The target is the relaxase of TraI, a conjugative transfer protein from Gammaproteobacteria, and the sequence used here may be just one domain of it. The site combines a helical face, part hydrophobic and part acidic, with neighbouring strands and loops. The binder is a nanobody, numbered sequentially along its chain, as is the target. All structures and binding effects here are computed estimates that experiments would have to confirm.

Target sequence: MQRQQMVNFVKDLPILLTDGDYPDVDHSADGIRVTIQTLRQVANAHGIPAGQLLRGISASDECQFDEGETVLFTAHAKR

Starting nanobody: QVQLVETGGGLVQAGGSLRLSCAASGNISSMAALGWYRQAPGKQRELVAAIFSSGSLLYADSVQGRFTISRDNAKNAVYLQMNSLTPEDTAVYFCNAVRQLRPGTLDYKFYWGQGTQVTVSS

Predicted structure:
């Protein structure tokens, strides 16, 4: 997957995570928190190497790694 | 406030093709995402294909190269062209639309059709 496609995929992940039936997705005032295990499942479902997805998340301003092997997608707009 | 109605499902033999259509009662041009999900008996609903407001397309790995999602804003419709069908594609297919409730937030409203059955016989 090319770099811009990965950037777009990371931006679109909150939509997929909200709409899916994923038990490890938590919604709060801070945003959407998801386990790395669930992100690996999502990556696999779309033919994306999990390492490539995690690197894309690491490079994004719209999310951050958190305690307990989770990623937080923030509720605040980024531009 | 948005209603979605799927058509085009049915019985088809393996190797065949079907085209699903989704007619929307509301404006789809401003949606954050438009998509097709499917659910087979005893399985979780899964994303098959999506068009995001960025113009990006996303497919399930299992359908990549065989299925094509498209939209027609003038007809307010979304389509799924399904080629090279196999029995594993047998499921109820749901049209989906996603509205962002406020710009710059993660608050989404999801709209779902009632679904259309696709059955692929061997």
């Amino acid at each position: 997957m090319q770099r811009q496609q990965m950037v777009n995929f990371v931006k679109d992940l909150p939509i997929l995570l909200t709409d899916g039936d994923y038990p490890d997705v938590d919604h709060s005032a801070d945003g959407i928190r998801v386990t790395i295990q669930t992100l690996r499942q999502v990556a696999n479902a779309h033919g994306i190497p999990a390492g490539q997805l995690l690197r894309g998340i690491s490079a994004s301003d719209e999310c951050q790694f958190d305690e307990g092997e989770t990623v937080l997608f923030t509720a605040h707009a980024k531009r | 406030q948005v209603q979605l109605v799927e058509t085009g499902g049915g019985l088809v033999q393996a190797g065949g093709s079907l085209r699903l259509s989704c007619a929307a009662s509301g404006n789809i041009s401003s949606m954050a995402a438009l998509g097709w999900y499917r659910q087979a008996p005893g399985k979780q609903r899964e994303l098959v294909a999506a068009i995001f407001s960025s113009g990006s397309l996303l497919y399930a790995d299992s359908v990549q190269g065989r299925f094509t999602i498209s939209r027609d804003n003038a007809k307010n419709a979304v389509y799924l062209q399904m080629n090279s069908l196999t029995p594993e594609d047998t499921a109820v297919y749901f049209c989906n639309a996603v509205r962002q409730l406020r710009p710059g937030t993660l608050d989404y409203k999801f709209y779902w059709g009632q679904g259309t059955q696709v059955t692929v016989s061997s």

At the outset, the binder's Ala33, Phe52, Val98 and Tyr108 gather around the target's Ile15, while framework Arg45 forms a salt bridge with the target's Asp19. Each candidate makes one or more replacements in the incumbent, the best design so far.

Does L106W make this nanobody a weaker binder? Yes, it is predicted to be weaker. In CDR3, Leu106 nestles among the target's Pro14, Gly31, Ile32, Phe73, Thr74 and Ala75. With tryptophan, no reliable binding arrangement emerges, perhaps because the double ring is too broad for this pocket.

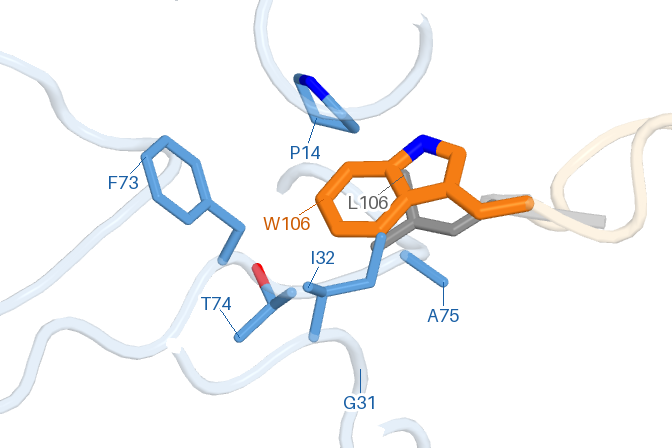
L106W beside the target's Pro14, Ile32 and Phe73, with the old side chain gray, the new one orange and target residues blue. The close-ups each come from a single predicted structure, whose polar contacts are dashed; only those that persist from model to model count as bonds in the text.

Is the binder improved by S54I with N96D? It appears not; predicted binding worsens sharply. Ser54 in CDR2 grazes the target's Asp12, and Asn96 in CDR3 grazes its Asp19. The new complex is too uncertain to read. A greasy group beside one aspartate and a like charge beside the other could each be costly.

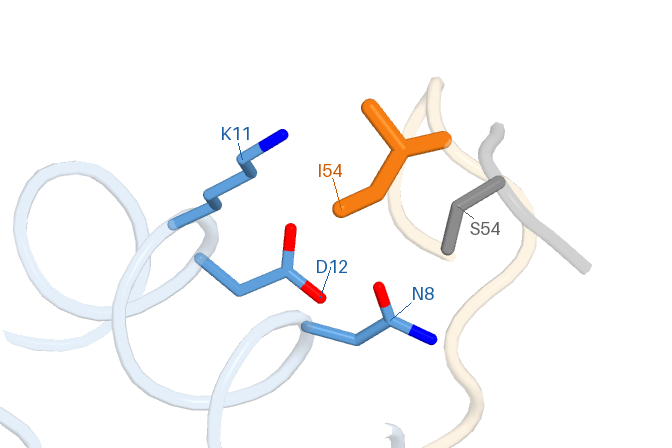
S54I near the target's Asn8, Lys11 and Asp12.

Do S56N and Y108K bring about stronger binding than the incumbent's? No, modelled binding weakens greatly. Ser56 in CDR2 hydrogen-bonds to the target's Asn8, and Tyr108 in CDR3 covers its Pro14 and Ile15. The candidate finds no convincing fit. Lysine seems ill suited to that nonpolar patch, though either replacement could be responsible.

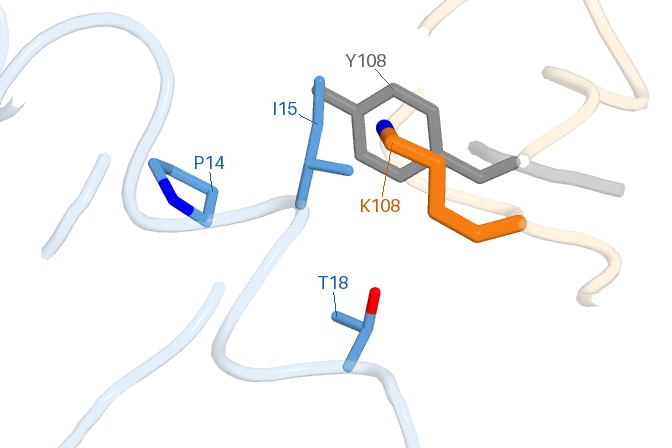
Y108K by the target's Pro14, Ile15 and Thr18.

What binding outcome is expected from T105L with L106Y? Likely an improvement on the incumbent. Tyr106 keeps leucine's pocket contacts and adds a hydrogen bond to the backbone of the target's Thr74, while Leu105 only brushes its Ala75 and His76. A flat ring with a polar tip is a plausible explanation, but the two replacements are not separated. Both carry forward.

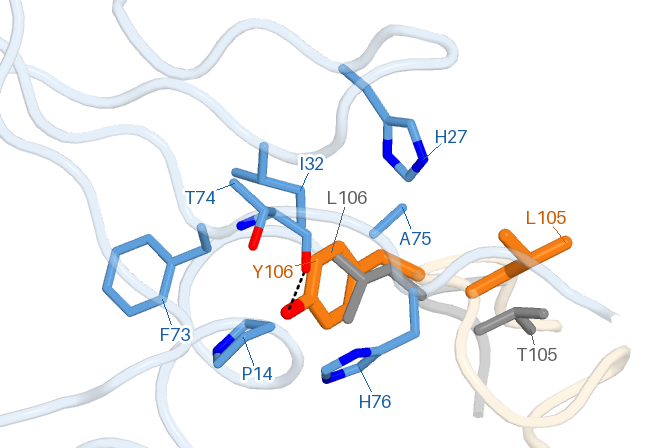
L106Y and T105L among the target's Pro14, Phe73, Thr74, Ala75 and His76.

Is the binder worse than the incumbent after A32L, Y106H and Y108F? Yes, it is predicted to bind far worse. Ala32 in CDR1 lightly touches the target's Ile15, Tyr106 fills the pocket, and Tyr108 now rests against the target's Ile15 and Thr18. The candidate cannot be placed with confidence. Histidine's shorter reach, the missing hydroxyl at 108 or added bulk at 32 might each contribute.

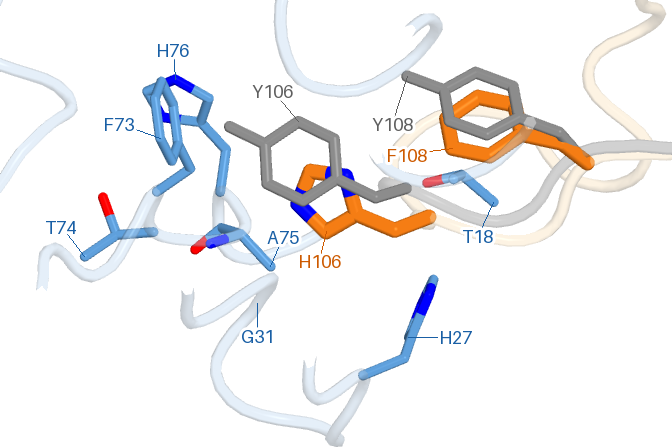
Y106H and Y108F laid onto the earlier design's pose, near the target's Thr18, His27 and Thr74.

Is the variant with S56H, L58S and Y106S worth pursuing for binding? No, its computed binding is much worse. Ser56 supplies the bond to the target's Asn8, and Leu58 in CDR2 leans on its Phe9, Leu16 and His46. No dependable complex results. Shrinking both Leu58 and Tyr106 to serine probably strips away too much buried surface.

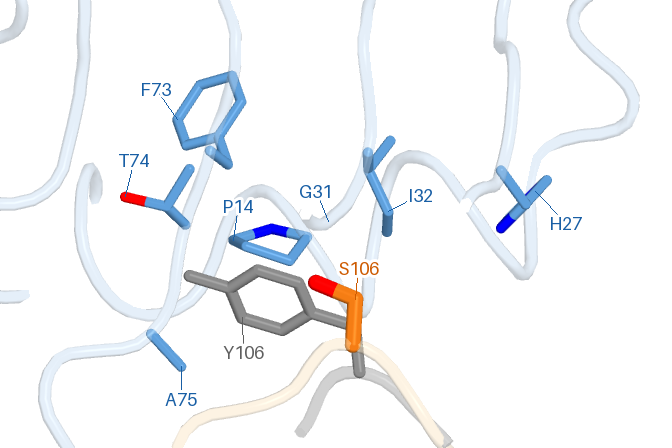
Y106S amid the target's Pro14, Ile32, Phe73 and Thr74.

Do F52L, Y106W and Y108F make the nanobody a weaker binder? Yes, much weaker in the prediction. Phe52 in CDR2 spans the target's Asp12, Ile15 and Leu16, so this candidate alters an aromatic contact on the helix along with both CDR3 tyrosines. Its placement is unresolved. Tryptophan at 106 has already fared poorly alone, but the blame here cannot be divided.

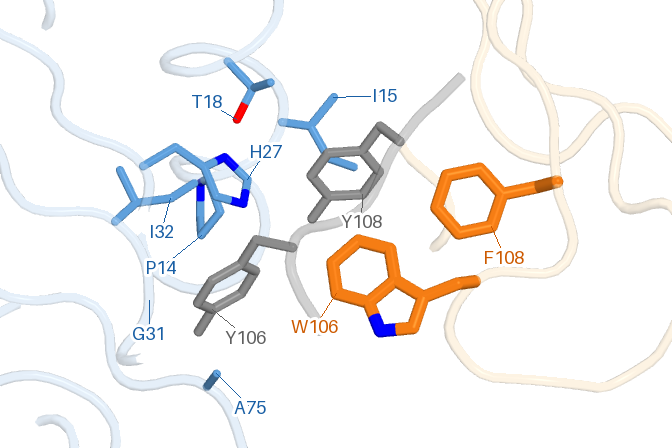
Y106W and Y108F laid onto the earlier design's pose, near the target's Pro14, Ile15, Thr18 and Ile32.

Is the binder improved by Y108L? It appears not; expected binding falls steeply. Tyr108 lies across the target's Ile15 and Thr18, and leucine yields no trustworthy arrangement. Hydrophobicity alone seems insufficient, suggesting that tyrosine's shape or hydroxyl matters.

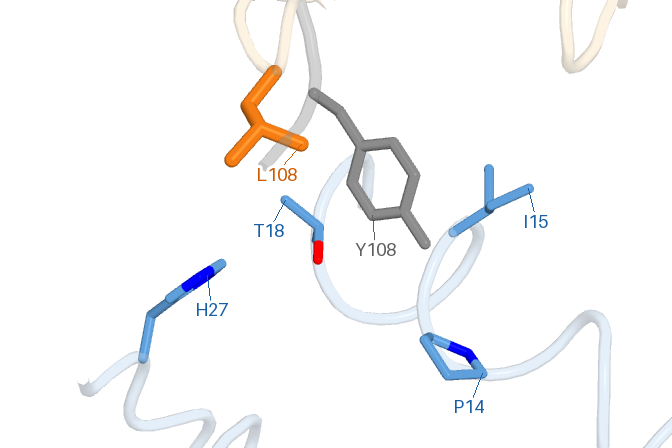
Y108L laid onto the earlier design's pose, beside the target's Ile15 and Thr18.

Does Y108K alone bring about stronger binding? No, predicted binding weakens drastically, and the docking again becomes uncertain. A flexible, charged chain presumably cannot cover the target's Ile15 and Thr18 as the ring does. This replacement is therefore damaging even without S56N.

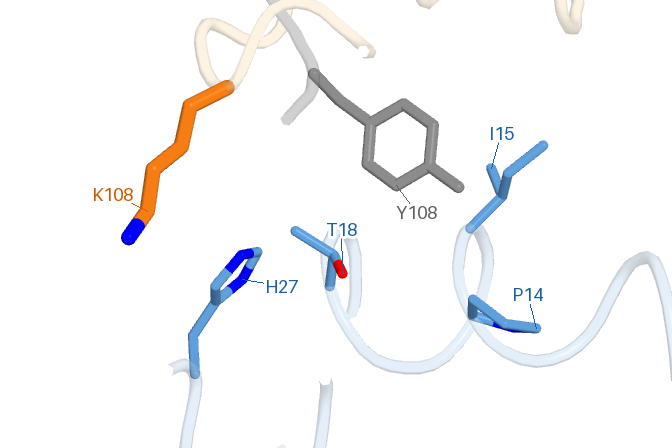
Y108K laid onto the earlier design's pose, beside the target's Ile15 and Thr18.

How is A33W expected to affect binding? It is likely to be severely impaired. Ala33 in CDR1 sits directly against the target's Ile15, and the tryptophan candidate has no well-defined fit. A large, rigid ring may crowd the helix away from the binder.

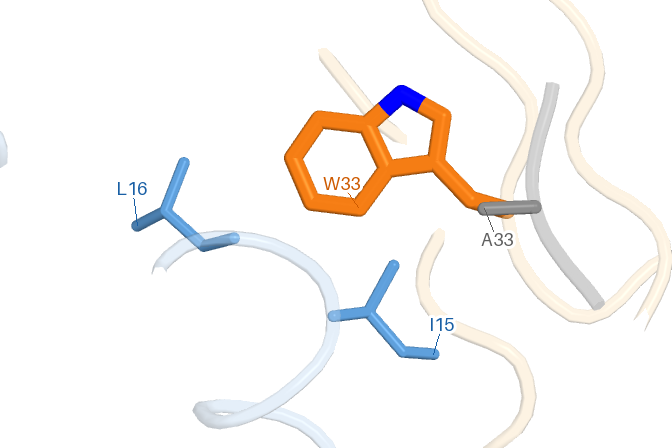
A33W facing the target's Ile15 and Leu16.

Is the binder worse than the incumbent after A33M? No, it is predicted to bind better. Met33 keeps the contact with the target's Ile15 and reaches its Leu16, although the binder's Leu58 loses touch with that leucine. A slender, flexible side chain can apparently use space that tryptophan cannot. This candidate becomes the incumbent.

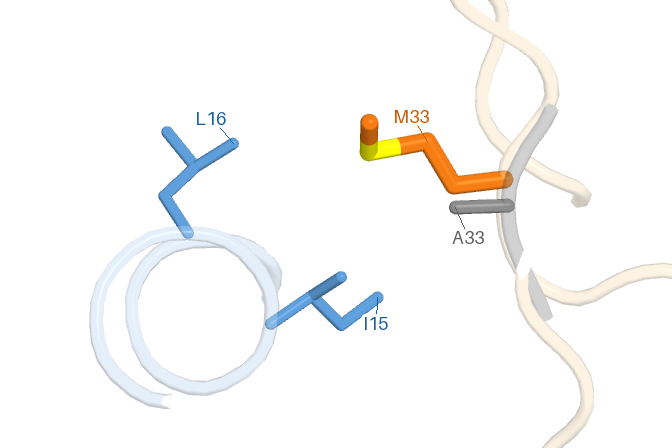
A33M facing the target's Ile15 and Leu16.

Is the F52L variant worth pursuing for binding? No, it binds far worse in the model. Phenylalanine covers the target's Asp12, Ile15 and Leu16, whereas leucine gives no credible complex. This stretch of helix seems to need the ring's broad, flat face.

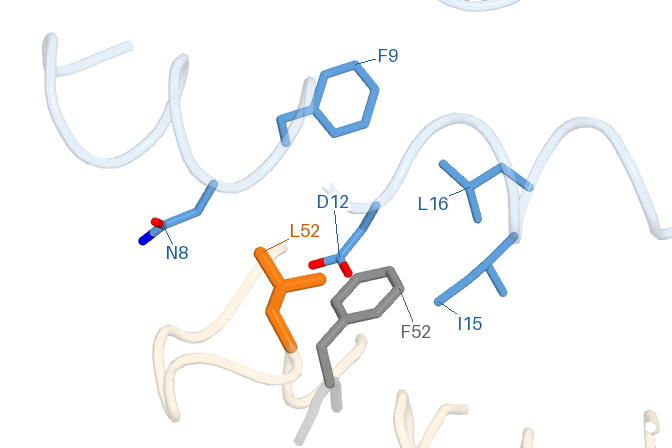
F52L near the target's Asp12, Ile15 and Leu16.

Do A32P, S56A and G104R make the nanobody a weaker binder? Yes, they are predicted to weaken it greatly. Pro32 and Ala56 remain as marginal as the residues they replace are in the incumbent. In CDR3, Arg104 keeps glycine's backbone hydrogen bond with the target's His76, adds one with its Ala77 and rests against both. These contacts do not explain the drop, though backbone strain from adding proline or removing glycine is possible.

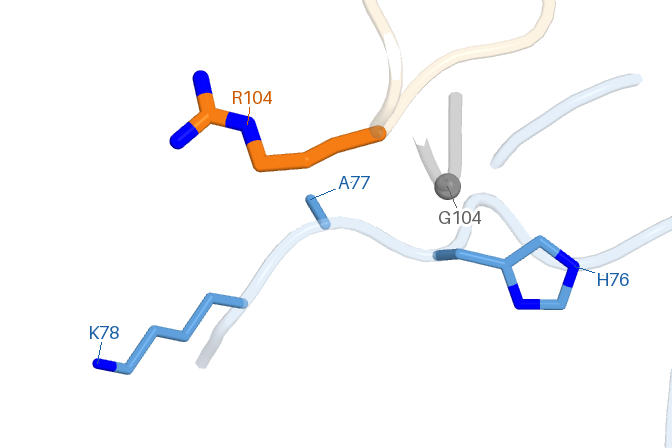
G104R beside the target's His76, Ala77 and Lys78.

Is the binder improved by L105T, K109R and F110R, all in CDR3? It appears so, and the predicted gain is large. Phe110 lies against the target's Thr18 and Asp19; Arg110 stays by Asp19 and hydrogen-bonds to the backbone of the target's Ile15. The restored Thr105 meets the target's Ala29 instead of Ala77, while position 109 makes no lasting contact either way.

Elsewhere, Tyr106 gains side-on contact and a backbone hydrogen bond with the target's Ala29, Arg45 gains a salt bridge with its Asp21, and Met33 loses its Leu16. Positive charge plausibly suits this acidic edge, but no single replacement can claim the credit. All three carry forward.

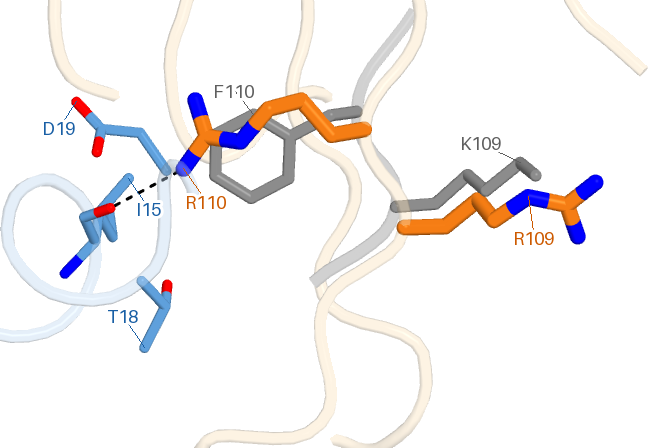
F110R and K109R with the target's Ile15, Thr18 and Asp19.

Does S56G bring about stronger binding than the incumbent's? No, computed binding weakens. Glycine gives up serine's hydrogen bond to the target's Asn8, and Tyr106 also loses a backbone bond to the target's His27. Either loss could contribute.

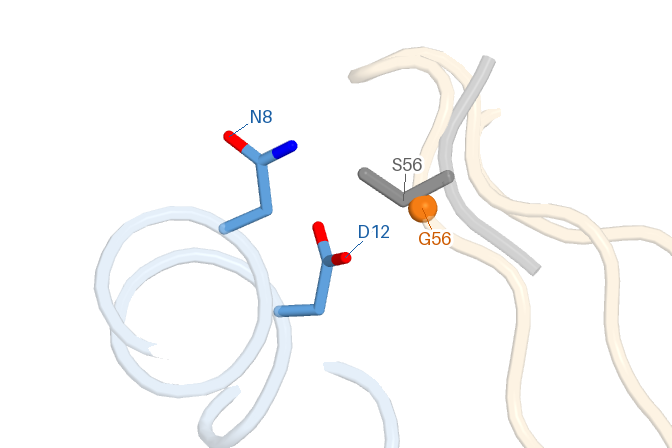
S56G near the target's Asn8 and Asp12.

What outcome is expected when S56G is paired with R99E? Binding is likely comparable to the incumbent's. The bond to the target's Asn8 disappears again, and CDR3 position 99 has no persistent contact before or after. Arg110 gains a hydrogen bond to the target's Thr18, while Tyr106 lets go of its Ala29. Why glycine is tolerated here is unclear, and the incumbent stays.

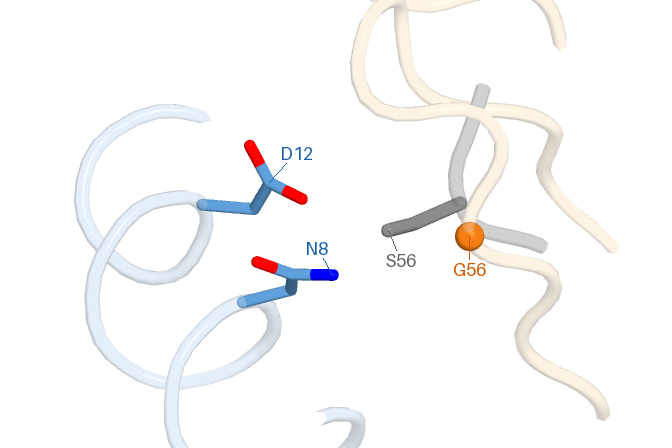
S56G, from the paired candidate, near the target's Asn8 and Asp12.

Is the binder worse after R99E alone? No, it is predicted to bind about the same. Neither side chain engages the target, which may be why reversing the charge matters little. Arg110 again picks up the target's Thr18 as Tyr106 releases its Ala29.

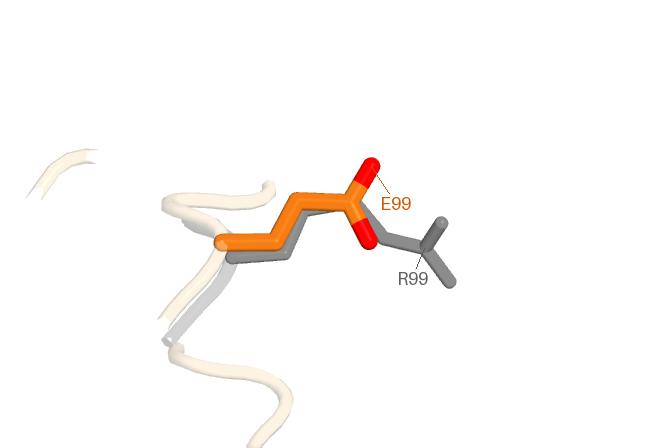
R99E, with no target residue close enough to draw.

Is the A32D variant worth pursuing? Not for binding, which is essentially unchanged in the prediction. Aspartate, like alanine, only skims the target's Ile15, so its charge can probably stay in water. Tyr108 gains the target's Pro14 and Arg110 its Thr18, while Tyr106 loses its Ala29, with no net benefit.

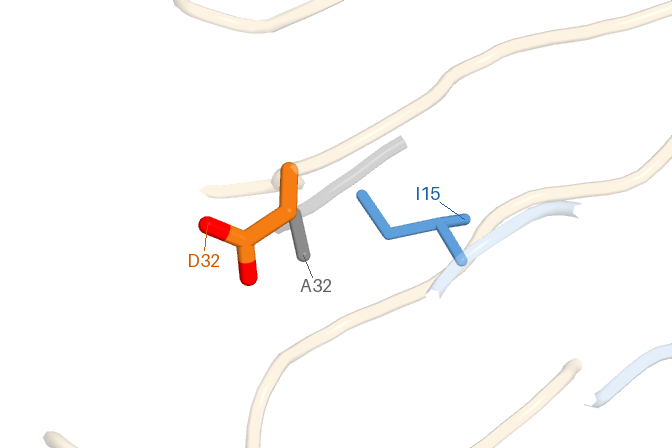
A32D beside the target's Ile15.

The best design overall is the candidate that introduced L105T, K109R and F110R. It differs from the start by A33M, L106Y, K109R and F110R, and is predicted to bind far better, with a confidently modelled interface.

Final nanobody: QVQLVETGGGLVQAGGSLRLSCAASGNISSMAMLGWYRQAPGKQRELVAAIFSSGSLLYADSVQGRFTISRDNAKNAVYLQMNSLTPEDTAVYFCNAVRQLRPGTYDYRRYWGQGTQVTVSS

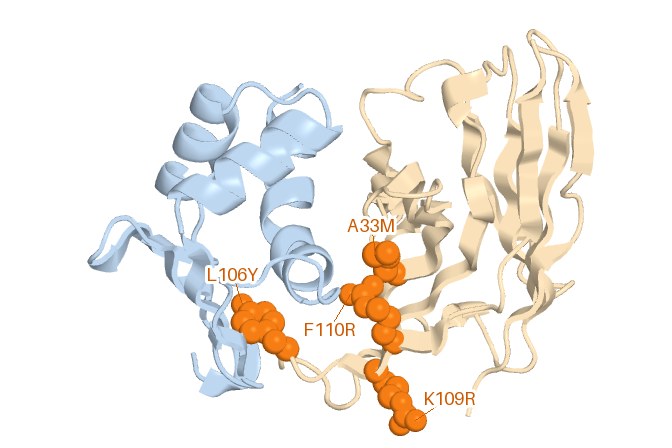
The whole final complex, with the target pale blue, the binder pale orange and side chains that differ from the start as orange spheres.

For this target, the predictions favor a close-fitting cover over the helix around Ile15: on the binder, flexible methionine at 33, phenylalanine at 52 and tyrosine at 108, with Leu58 alongside. They favor tyrosine at 106, filling the pocket between the target's Pro14, Ile32 and Phe73 and bonding to its Thr74 backbone. The best design also sets Arg45 and Arg110 at the acidic edge formed by the target's Asp19 and Asp21, and keeps Ser56 for its Asn8. The binder's positions 32 and 99 tolerate an acidic residue without gain. The choices to avoid are tryptophan at 33 or 106, leucine at 52, and leucine or lysine at 108.